The starting design is an antibody Fv that sits against a helical stretch of its target, an orphan protein from Pseudoalteromonas. All structures and binding outcomes here come from a structure prediction model, with nothing measured in an assay.

Target sequence: MNQAVLFNDDVSFDAQLQQLTFSAMANGQLIQCVIELTNFKLANKNEALVYFQLYKFDYEELAEQLIEDEEYDDNGLIVITQEF

Starting design: VH: DVQLQESGPSLVKPSQTLSLTCSVTGDSIESDVWSWIRKFPGNRLEYMGYVYGDDYTGYNPSLKSRISITRDTSKNQYYLDLNSVTTEDTATYYCANFAREYWGQGTLVTVSA VL: DIVLTQSPATLSVTPGNSVSLSCRASQSIGNNLHWYQQKSHESPRLLIKYASTLESGIPSRFSGSGSGTDFTLSINSVETEDFGMYFCQQRGTLIFTFGGGTKLEIK

Folding the sequences together gives this model.
Amino acid sequence: MNQAVLFNDDVSFDAQLQQLTFSAMANGQLIQCVIELTNFKLANKNEALVYFQLYKFDYEELAEQLIEDEEYDDNGLIVITQEF
Amino acid sequence: DVQLQESGPSLVKPSQTLSLTCSVTGDSIESDVWSWIRKFPGNRLEYMGYVYGDDYTGYNPSLKSRISITRDTSKNQYYLDLNSVTTEDTATYYCANFAREYWGQGTLVTVSA
Amino acid sequence: DIVLTQSPATLSVTPGNSVSLSCRASQSIGNNLHWYQQKSHESPRLLIKYASTLESGIPSRFSGSGSGTDFTLSINSVETEDFGMYFCQQRGTLIFTFGGGTKLEIK
Repeated sequence: MNQAVLFNDDVSFDAQLQQLTFSAMANGQLIQCVIELTNFKLANKNEALVYFQLYKFDYEELAEQLIEDEEYDDNGLIVITQEF
Repeated sequence: DVQLQESGPSLVKPSQTLSLTCSVTGDSIESDVWSWIRKFPGNRLEYMGYVYGDDYTGYNPSLKSRISITRDTSKNQYYLDLNSVTTEDTATYYCANFAREYWGQGTLVTVSA
Repeated sequence: DIVLTQSPATLSVTPGNSVSLSCRASQSIGNNLHWYQQKSHESPRLLIKYASTLESGIPSRFSGSGSGTDFTLSINSVETEDFGMYFCQQRGTLIFTFGGGTKLEIK
């Protein structure tokens, strides 16, 4: 069983969409993970870095589970709508 | 075991700067978000602000012109400076980490002539 | 600014009875509402996270409900160790806010 999901330290932020993006390597493939925020409003990248750091372990754990469950969207992305 | 301990003066005169230290043992402060909270007489809690890294801070707007939160990773400590204090700043001050739910024991600071 | 309004300010109860504490947010915060207990001379202790999730090590007589703007902390069969202050907290912004608190005291 392949269980090696490795997360990169590459978070980026789109302020208009209120989305954070970070990536993982699993089975030799680069996988993009997108956090979609609906209630939390982040003003800029600095706030997004703080937000991601506060919940980094929780988001990575959730993303790993979704990757293992093969919960990719139509574009091959792992989309996370859970807010912590 | 991670522990947070507040230290600093228990009495500060009006118009001075209140300066507190949070000493963290059992883990590094380098990659986390660290906060200050205070509890007023009458049991109201106020979130004061946070620091992450050297340059990433956020402050309660009611305090923004008076507050500074900084850190020193070589000492594994982070700090609160509150300028121009008045008697309304008398409170128990806590350091905390909300990602992992650690709280210091709190330190009472009285602002009095 | 998100304002959290807790009611009642004081709640007197005989041990063994059940109580409910209210917290109302000035705008929707989804489920980003958390409950703390603070006893005299102690630091706050997290009881409930994300409106309804019981924190590890907290007795099952505590429960939380609600979403959006209206939230409730319930204590089934109050014990003498439960008396103290209860605060709601929102984390829907990076600057957290607390409610004004409810004092739970013996009747």

Numbering runs sequentially along each chain. VH Val33, Tyr50, Tyr52, Tyr56 and Ala99 together cover the target's Asn46, Leu49, Val50, Gln53 and Leu54. VL Leu94 nestles among target Phe40, Leu42, Glu47, Val50 and Tyr51, while VL Tyr50 rests on target Phe84.

## Design 1: VH Y52F

Tyr52, in CDR-H2, lies against target Leu49, Val50 and Gln53. What's Y52F likely to do to binding?

Likely enhance it, and this design becomes the current lead. Phenylalanine keeps all three contacts, VH Tyr56 shifts from target Leu49 to Val50, and VL Tyr50 gains target Tyr55. This largely nonpolar patch may prefer a ring without a hydroxyl.

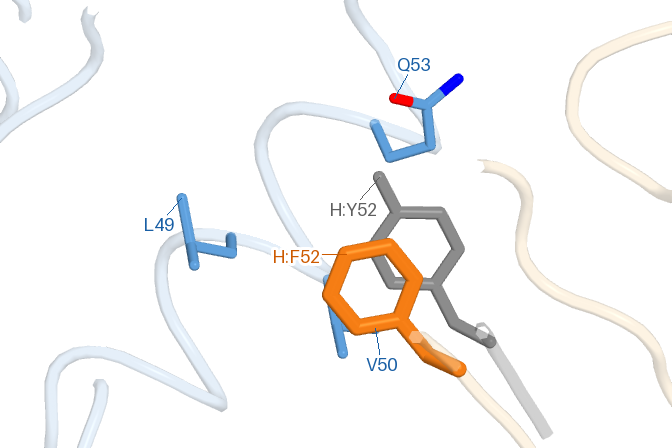
VH Y52F beside target Leu49, Val50 and Gln53, with the old side chain gray, the new one orange and target residues blue. The close-ups each come from a single predicted structure, whose polar contacts are dashed; only those that persist from model to model count as bonds in the text.

## Design 2: VH S31R

Ser31, in CDR-H1, only grazes target Gln53. Does S31R reduce predicted affinity?

Yes, affinity seems to decrease. Arginine forms a salt bridge with target Asp9 and a backbone hydrogen bond to Gln53, so the contacts don't explain the loss.

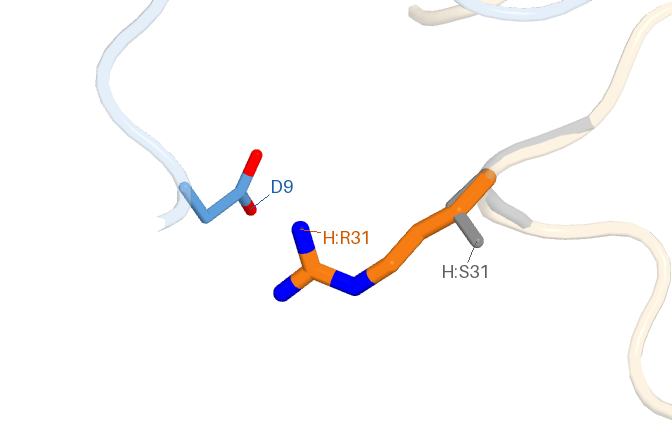
VH S31R with target Asp9.

## Design 3: VH S31G

Does removing that same serine side chain, with S31G, weaken the modelled interaction?

No, it is essentially unaffected. Glycine's backbone hydrogen-bonds to target Gln53, as does neighboring VH Asp32. The serine side chain appears dispensable.

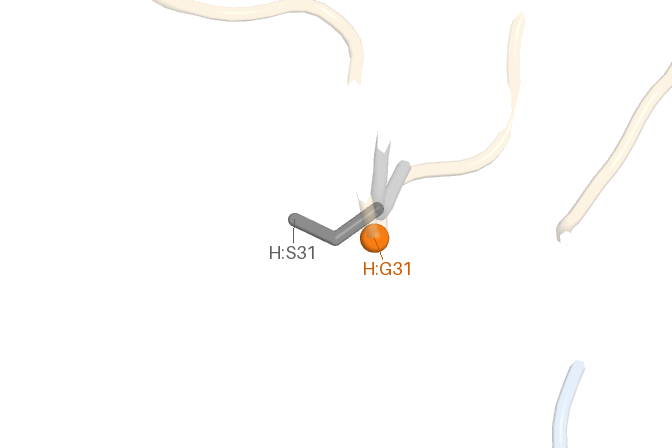
VH S31G, with no target residue close enough to show.

## Design 4: VH F52I

The current lead's Phe52 covers target Leu49, Val50 and Gln53. Which way does F52I shift affinity?

Downward; affinity likely drops. Isoleucine touches the same residues, and VH Arg100 gains target Phe57. A flat ring probably fits this helix surface better than a branched chain.

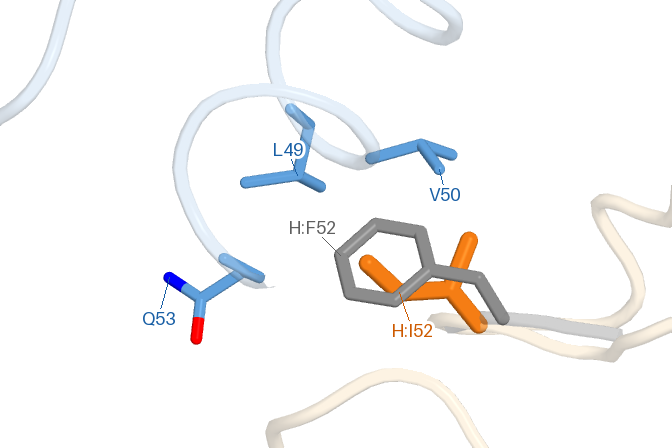
VH F52I with target Leu49, Val50 and Gln53.

## Design 5: VH Y50M

Tyr50, in CDR-H2, presses on target Val50. Would the Y50M variant outcompete the current lead?

No, it is predicted to lose. Methionine still reaches Val50, but VH Phe52 loses target Gln53, and VL Leu94 loses target Phe40 and Tyr51. The tyrosine may help brace its neighbors.

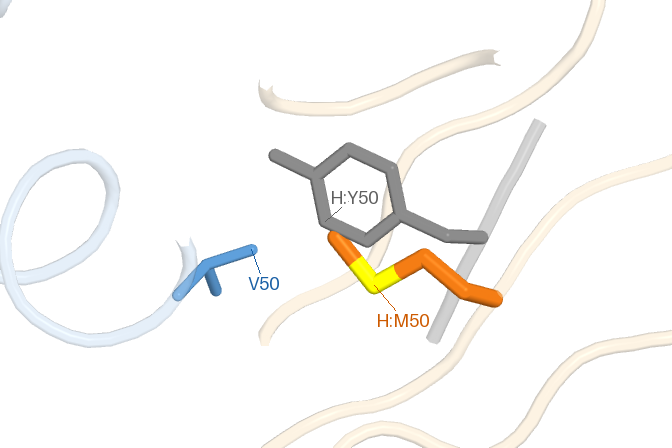
VH Y50M with target Val50.

## Design 6: VL T93S

Thr93, in CDR-L3, brushes target Phe40. What's T93S likely to do to binding?

Likely nothing. Serine makes the same glancing contact, suggesting that threonine's methyl group adds little.

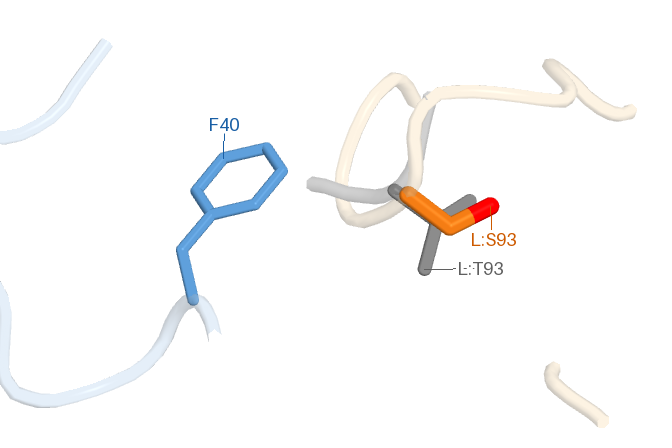
VL T93S with target Phe40.

## Design 7: VH V33P

Val33, in CDR-H1, sits against target Val50, Gln53 and Leu54. Does V33P reduce predicted affinity?

No, affinity seems steady. Proline keeps all three contacts, probably because it offers similar nonpolar bulk. Elsewhere, VH Asp32 gains a hydrogen bond to target Gln53 and VL Arg91 loses one to target Tyr55.

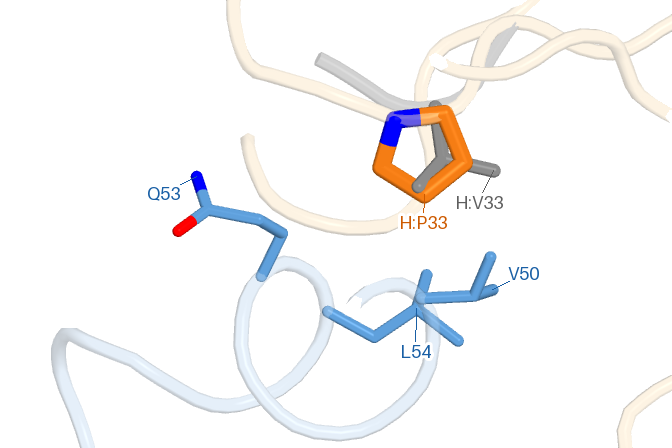
VH V33P with target Val50, Gln53 and Leu54.

## Design 8: VL R91K

Arg91, in CDR-L3, makes a backbone hydrogen bond to target Tyr55. Does R91K weaken the modelled interaction?

No, it hardly changes. Lysine keeps that bond and also leans on Tyr55, while VL Leu94 loses target Phe40. Either long, basic side chain seems to serve.

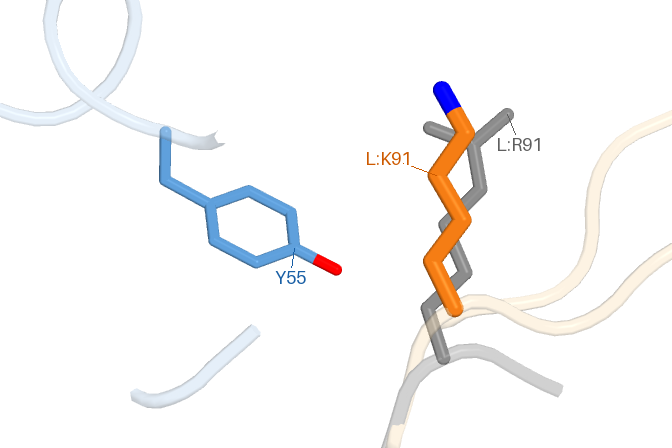
VL R91K with target Tyr55.

## Design 9: VH S31A

The current lead still has Ser31 skimming target Gln53. Predict the direction in which S31A shifts affinity.

Neither direction; affinity is likely unchanged. Alanine, like glycine, bonds to Gln53 through its backbone, so small residues appear interchangeable here.

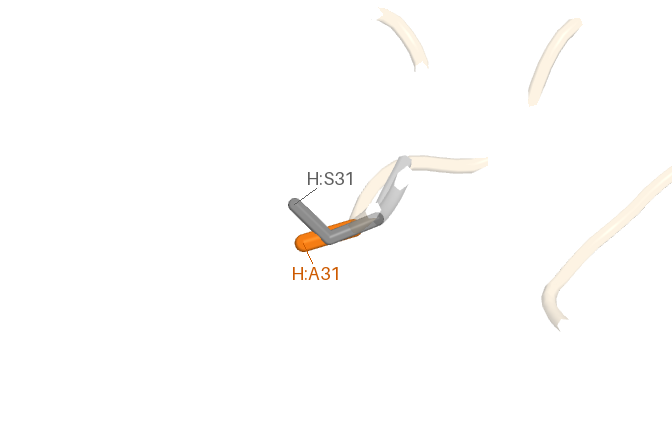
VH S31A, with no target residue near enough to draw.

## Design 10: VL N31D

Asn31, in CDR-L1, lightly touches target Gln82 and Glu83. Would the N31D variant outcompete the current lead?

Plausibly not; they look evenly matched in the model. Aspartate stays just as peripheral, perhaps too loosely engaged for its charge to matter.

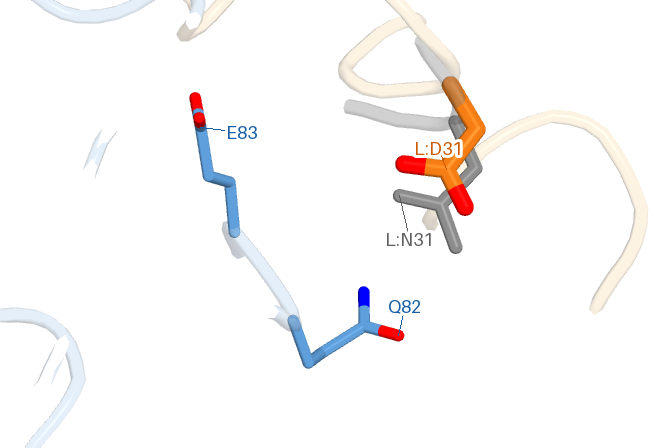
VL N31D with target Gln82 and Glu83.

## Design 11: VH Y50H

Tyr50 lays its ring on target Val50. What's Y50H likely to do to binding?

Likely diminish it greatly. Histidine still touches Val50, so lost contacts don't account for the drop. Its smaller, more polar ring may be a poor partner for valine. Together with methionine's result, this suggests a need for a large aromatic side chain.

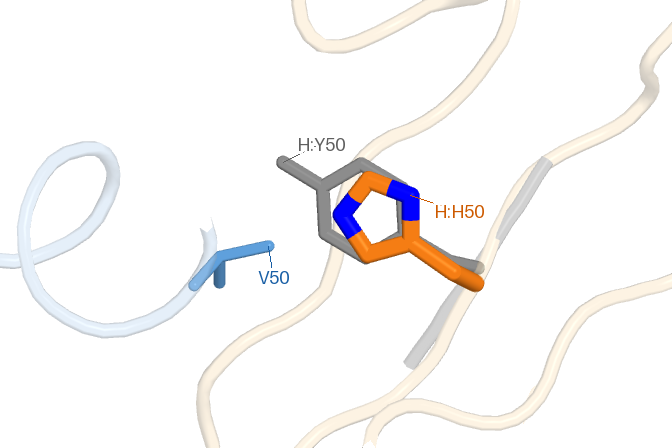
VH Y50H with target Val50.

## Design 12: VH D32Q

Asp32, in CDR-H1, has only marginal contact with target Gln53. Does D32Q reduce predicted affinity?

No, affinity seems to hold. Glutamine finds no consistent partner, VH Val33 loses target Gln53, and VH Arg100 gains target Phe57. Little appears to depend on the aspartate.

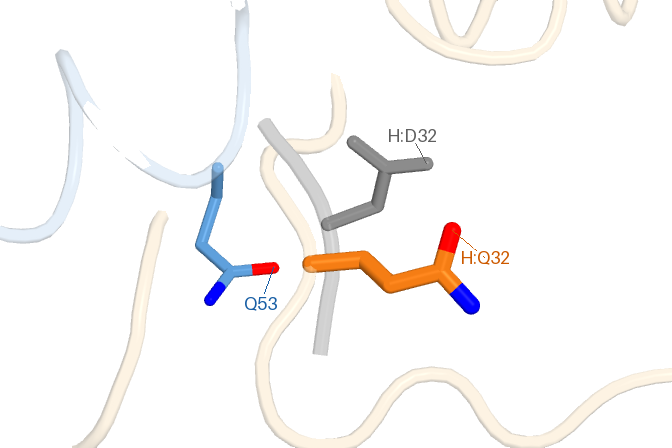
VH D32Q with target Gln53.

## Design 13: VH V33A

Val33 meets target Val50, Gln53 and Leu54. Does V33A weaken the modelled interaction?

Yes, it weakens it. Alanine just grazes Val50 and loses the other two. It is probably too small for a space that valine and proline both fill.

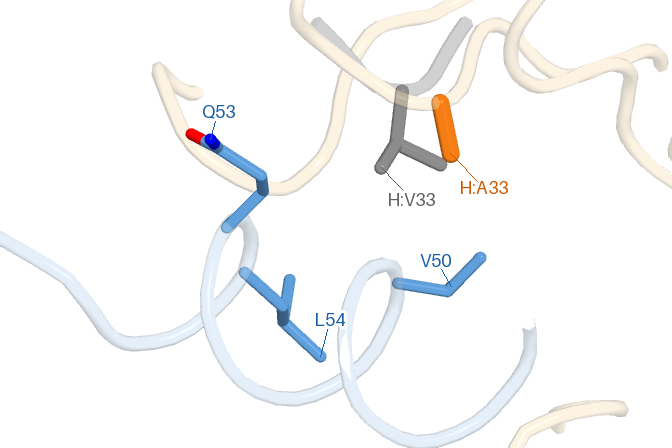
VH V33A with target Val50, Gln53 and Leu54.

## Design 14: VL G92I

Gly92, in CDR-L3, makes faint contact with target Phe40. Which way does G92I shift affinity?

Neither way; affinity likely stays level. Isoleucine engages Phe40 no better, VL Leu94 loses that residue, and VH Arg100 gains target Phe57. Nonpolar bulk alone seems to offer nothing here.

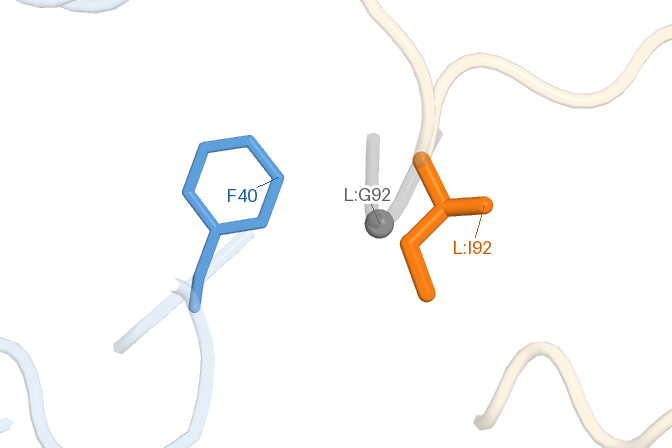
VL G92I with target Phe40.

## Design 15: VL G92K

Again the mutation falls on Gly92, at the edge of target Phe40. Would the G92K variant outcompete the current lead?

Yes, it is predicted to, and it takes over as the current lead. Lysine hydrogen-bonds to the backbone of target Phe84, and VH Asp32 bonds to target Gln53, although VL Leu94 loses Phe40. Lysine's length and charged tip probably reach a polar partner unavailable to glycine or isoleucine.

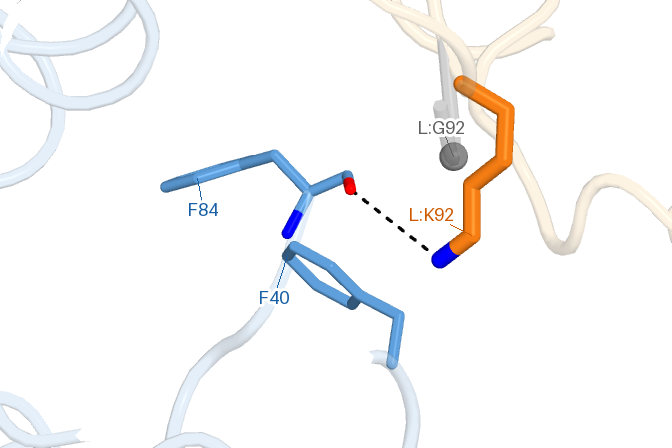
VL G92K with target Phe40 and Phe84.

## Design 16: VL N32W

Asn32, in CDR-L1, hydrogen-bonds to target Tyr55 and rests on Phe84. What's N32W likely to do to binding?

Likely enhance it, making this design the current lead. Tryptophan lies against target Phe40, Tyr51, Tyr55, Gln82 and Phe84, and hydrogen-bonds to the Gln82 backbone. Its broad ring probably fills an aromatic hollow that asparagine left partly empty.

Nearby, VL Asn31 bonds to the target's Phe84 backbone and VL Lys49 forms a salt bridge with target Asp58. VL Arg91 trades its bond to Tyr55 for packing, and VH Ser31 loses its backbone bond to target Gln53.

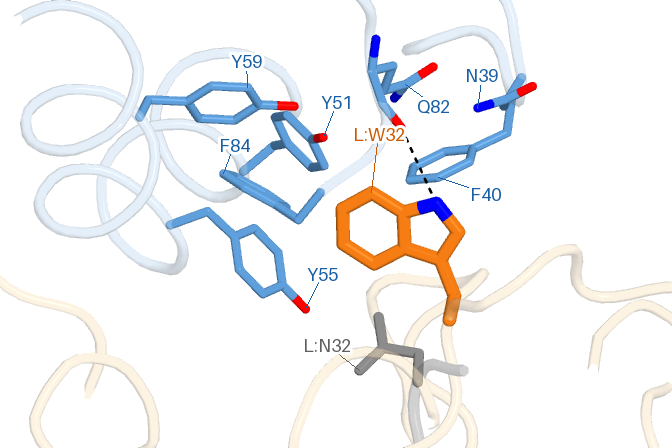
VL N32W with target Asn39, Phe40, Tyr51, Tyr55, Tyr59, Gln82 and Phe84.

## Design 17: VL T53R

Thr53, in CDR-L2, has no lasting contact with the target. Does T53R reduce predicted affinity?

No, affinity seems steady, so the current lead stays. Arginine forms salt bridges with target Asp58 and Glu61, but their attraction may be offset by the cost of displacing water and fixing a flexible side chain.

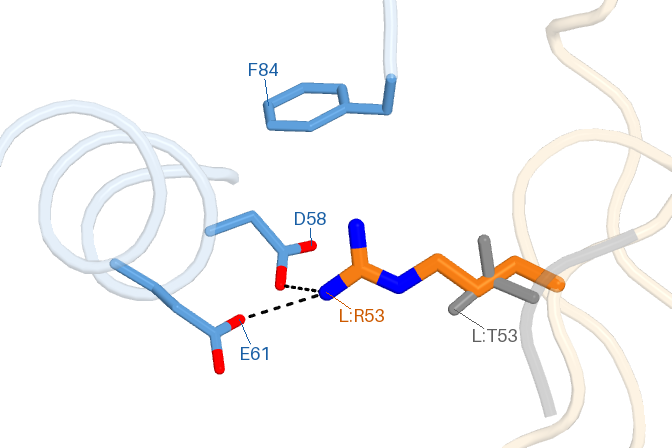
VL T53R with target Asp58, Glu61 and Phe84.

## What this target wants

Design 16 is the best overall, carrying VH Y52F, VL G92K and VL N32W. It is predicted to bind far better than the starting design, and its interface is modelled with confidence.

Final design: VH: DVQLQESGPSLVKPSQTLSLTCSVTGDSIESDVWSWIRKFPGNRLEYMGYVFGDDYTGYNPSLKSRISITRDTSKNQYYLDLNSVTTEDTATYYCANFAREYWGQGTLVTVSA VL: DIVLTQSPATLSVTPGNSVSLSCRASQSIGNWLHWYQQKSHESPRLLIKYASTLESGIPSRFSGSGSGTDFTLSINSVETEDFGMYFCQQRKTLIFTFGGGTKLEIK

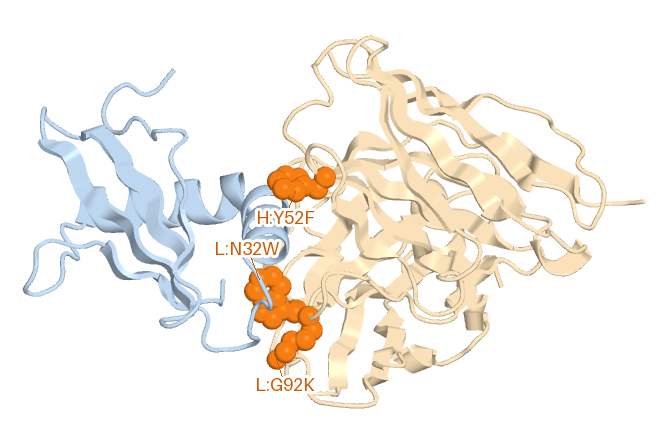
The whole final complex, with the target pale blue, the binder pale orange and the side chains that differ from the start as orange spheres.

Over the target's Leu49, Val50, Gln53 and Leu54, the predictions favor well-fitted, mostly nonpolar side chains: tyrosine at VH 50, phenylalanine at VH 52, and valine or proline at VH 33. In the aromatic cluster of target Phe40, Tyr51, Tyr55 and Phe84, they favor tryptophan at VL 32.

At VL 92 they favor lysine, which in the final design packs against target Phe40 and bonds to the backbone of Asn39 instead of Phe84. VL Tyr50 and Leu94 also make broad contacts, though neither was varied.

The predictions disfavor histidine or methionine at VH 50, isoleucine at VH 52, alanine at VH 33 and arginine at VH 31. Modest swaps at the rim make little difference, and neither arginine that added salt bridges improved predicted binding. They reward filling the target's nonpolar surfaces more than pairing with its acidic side chains.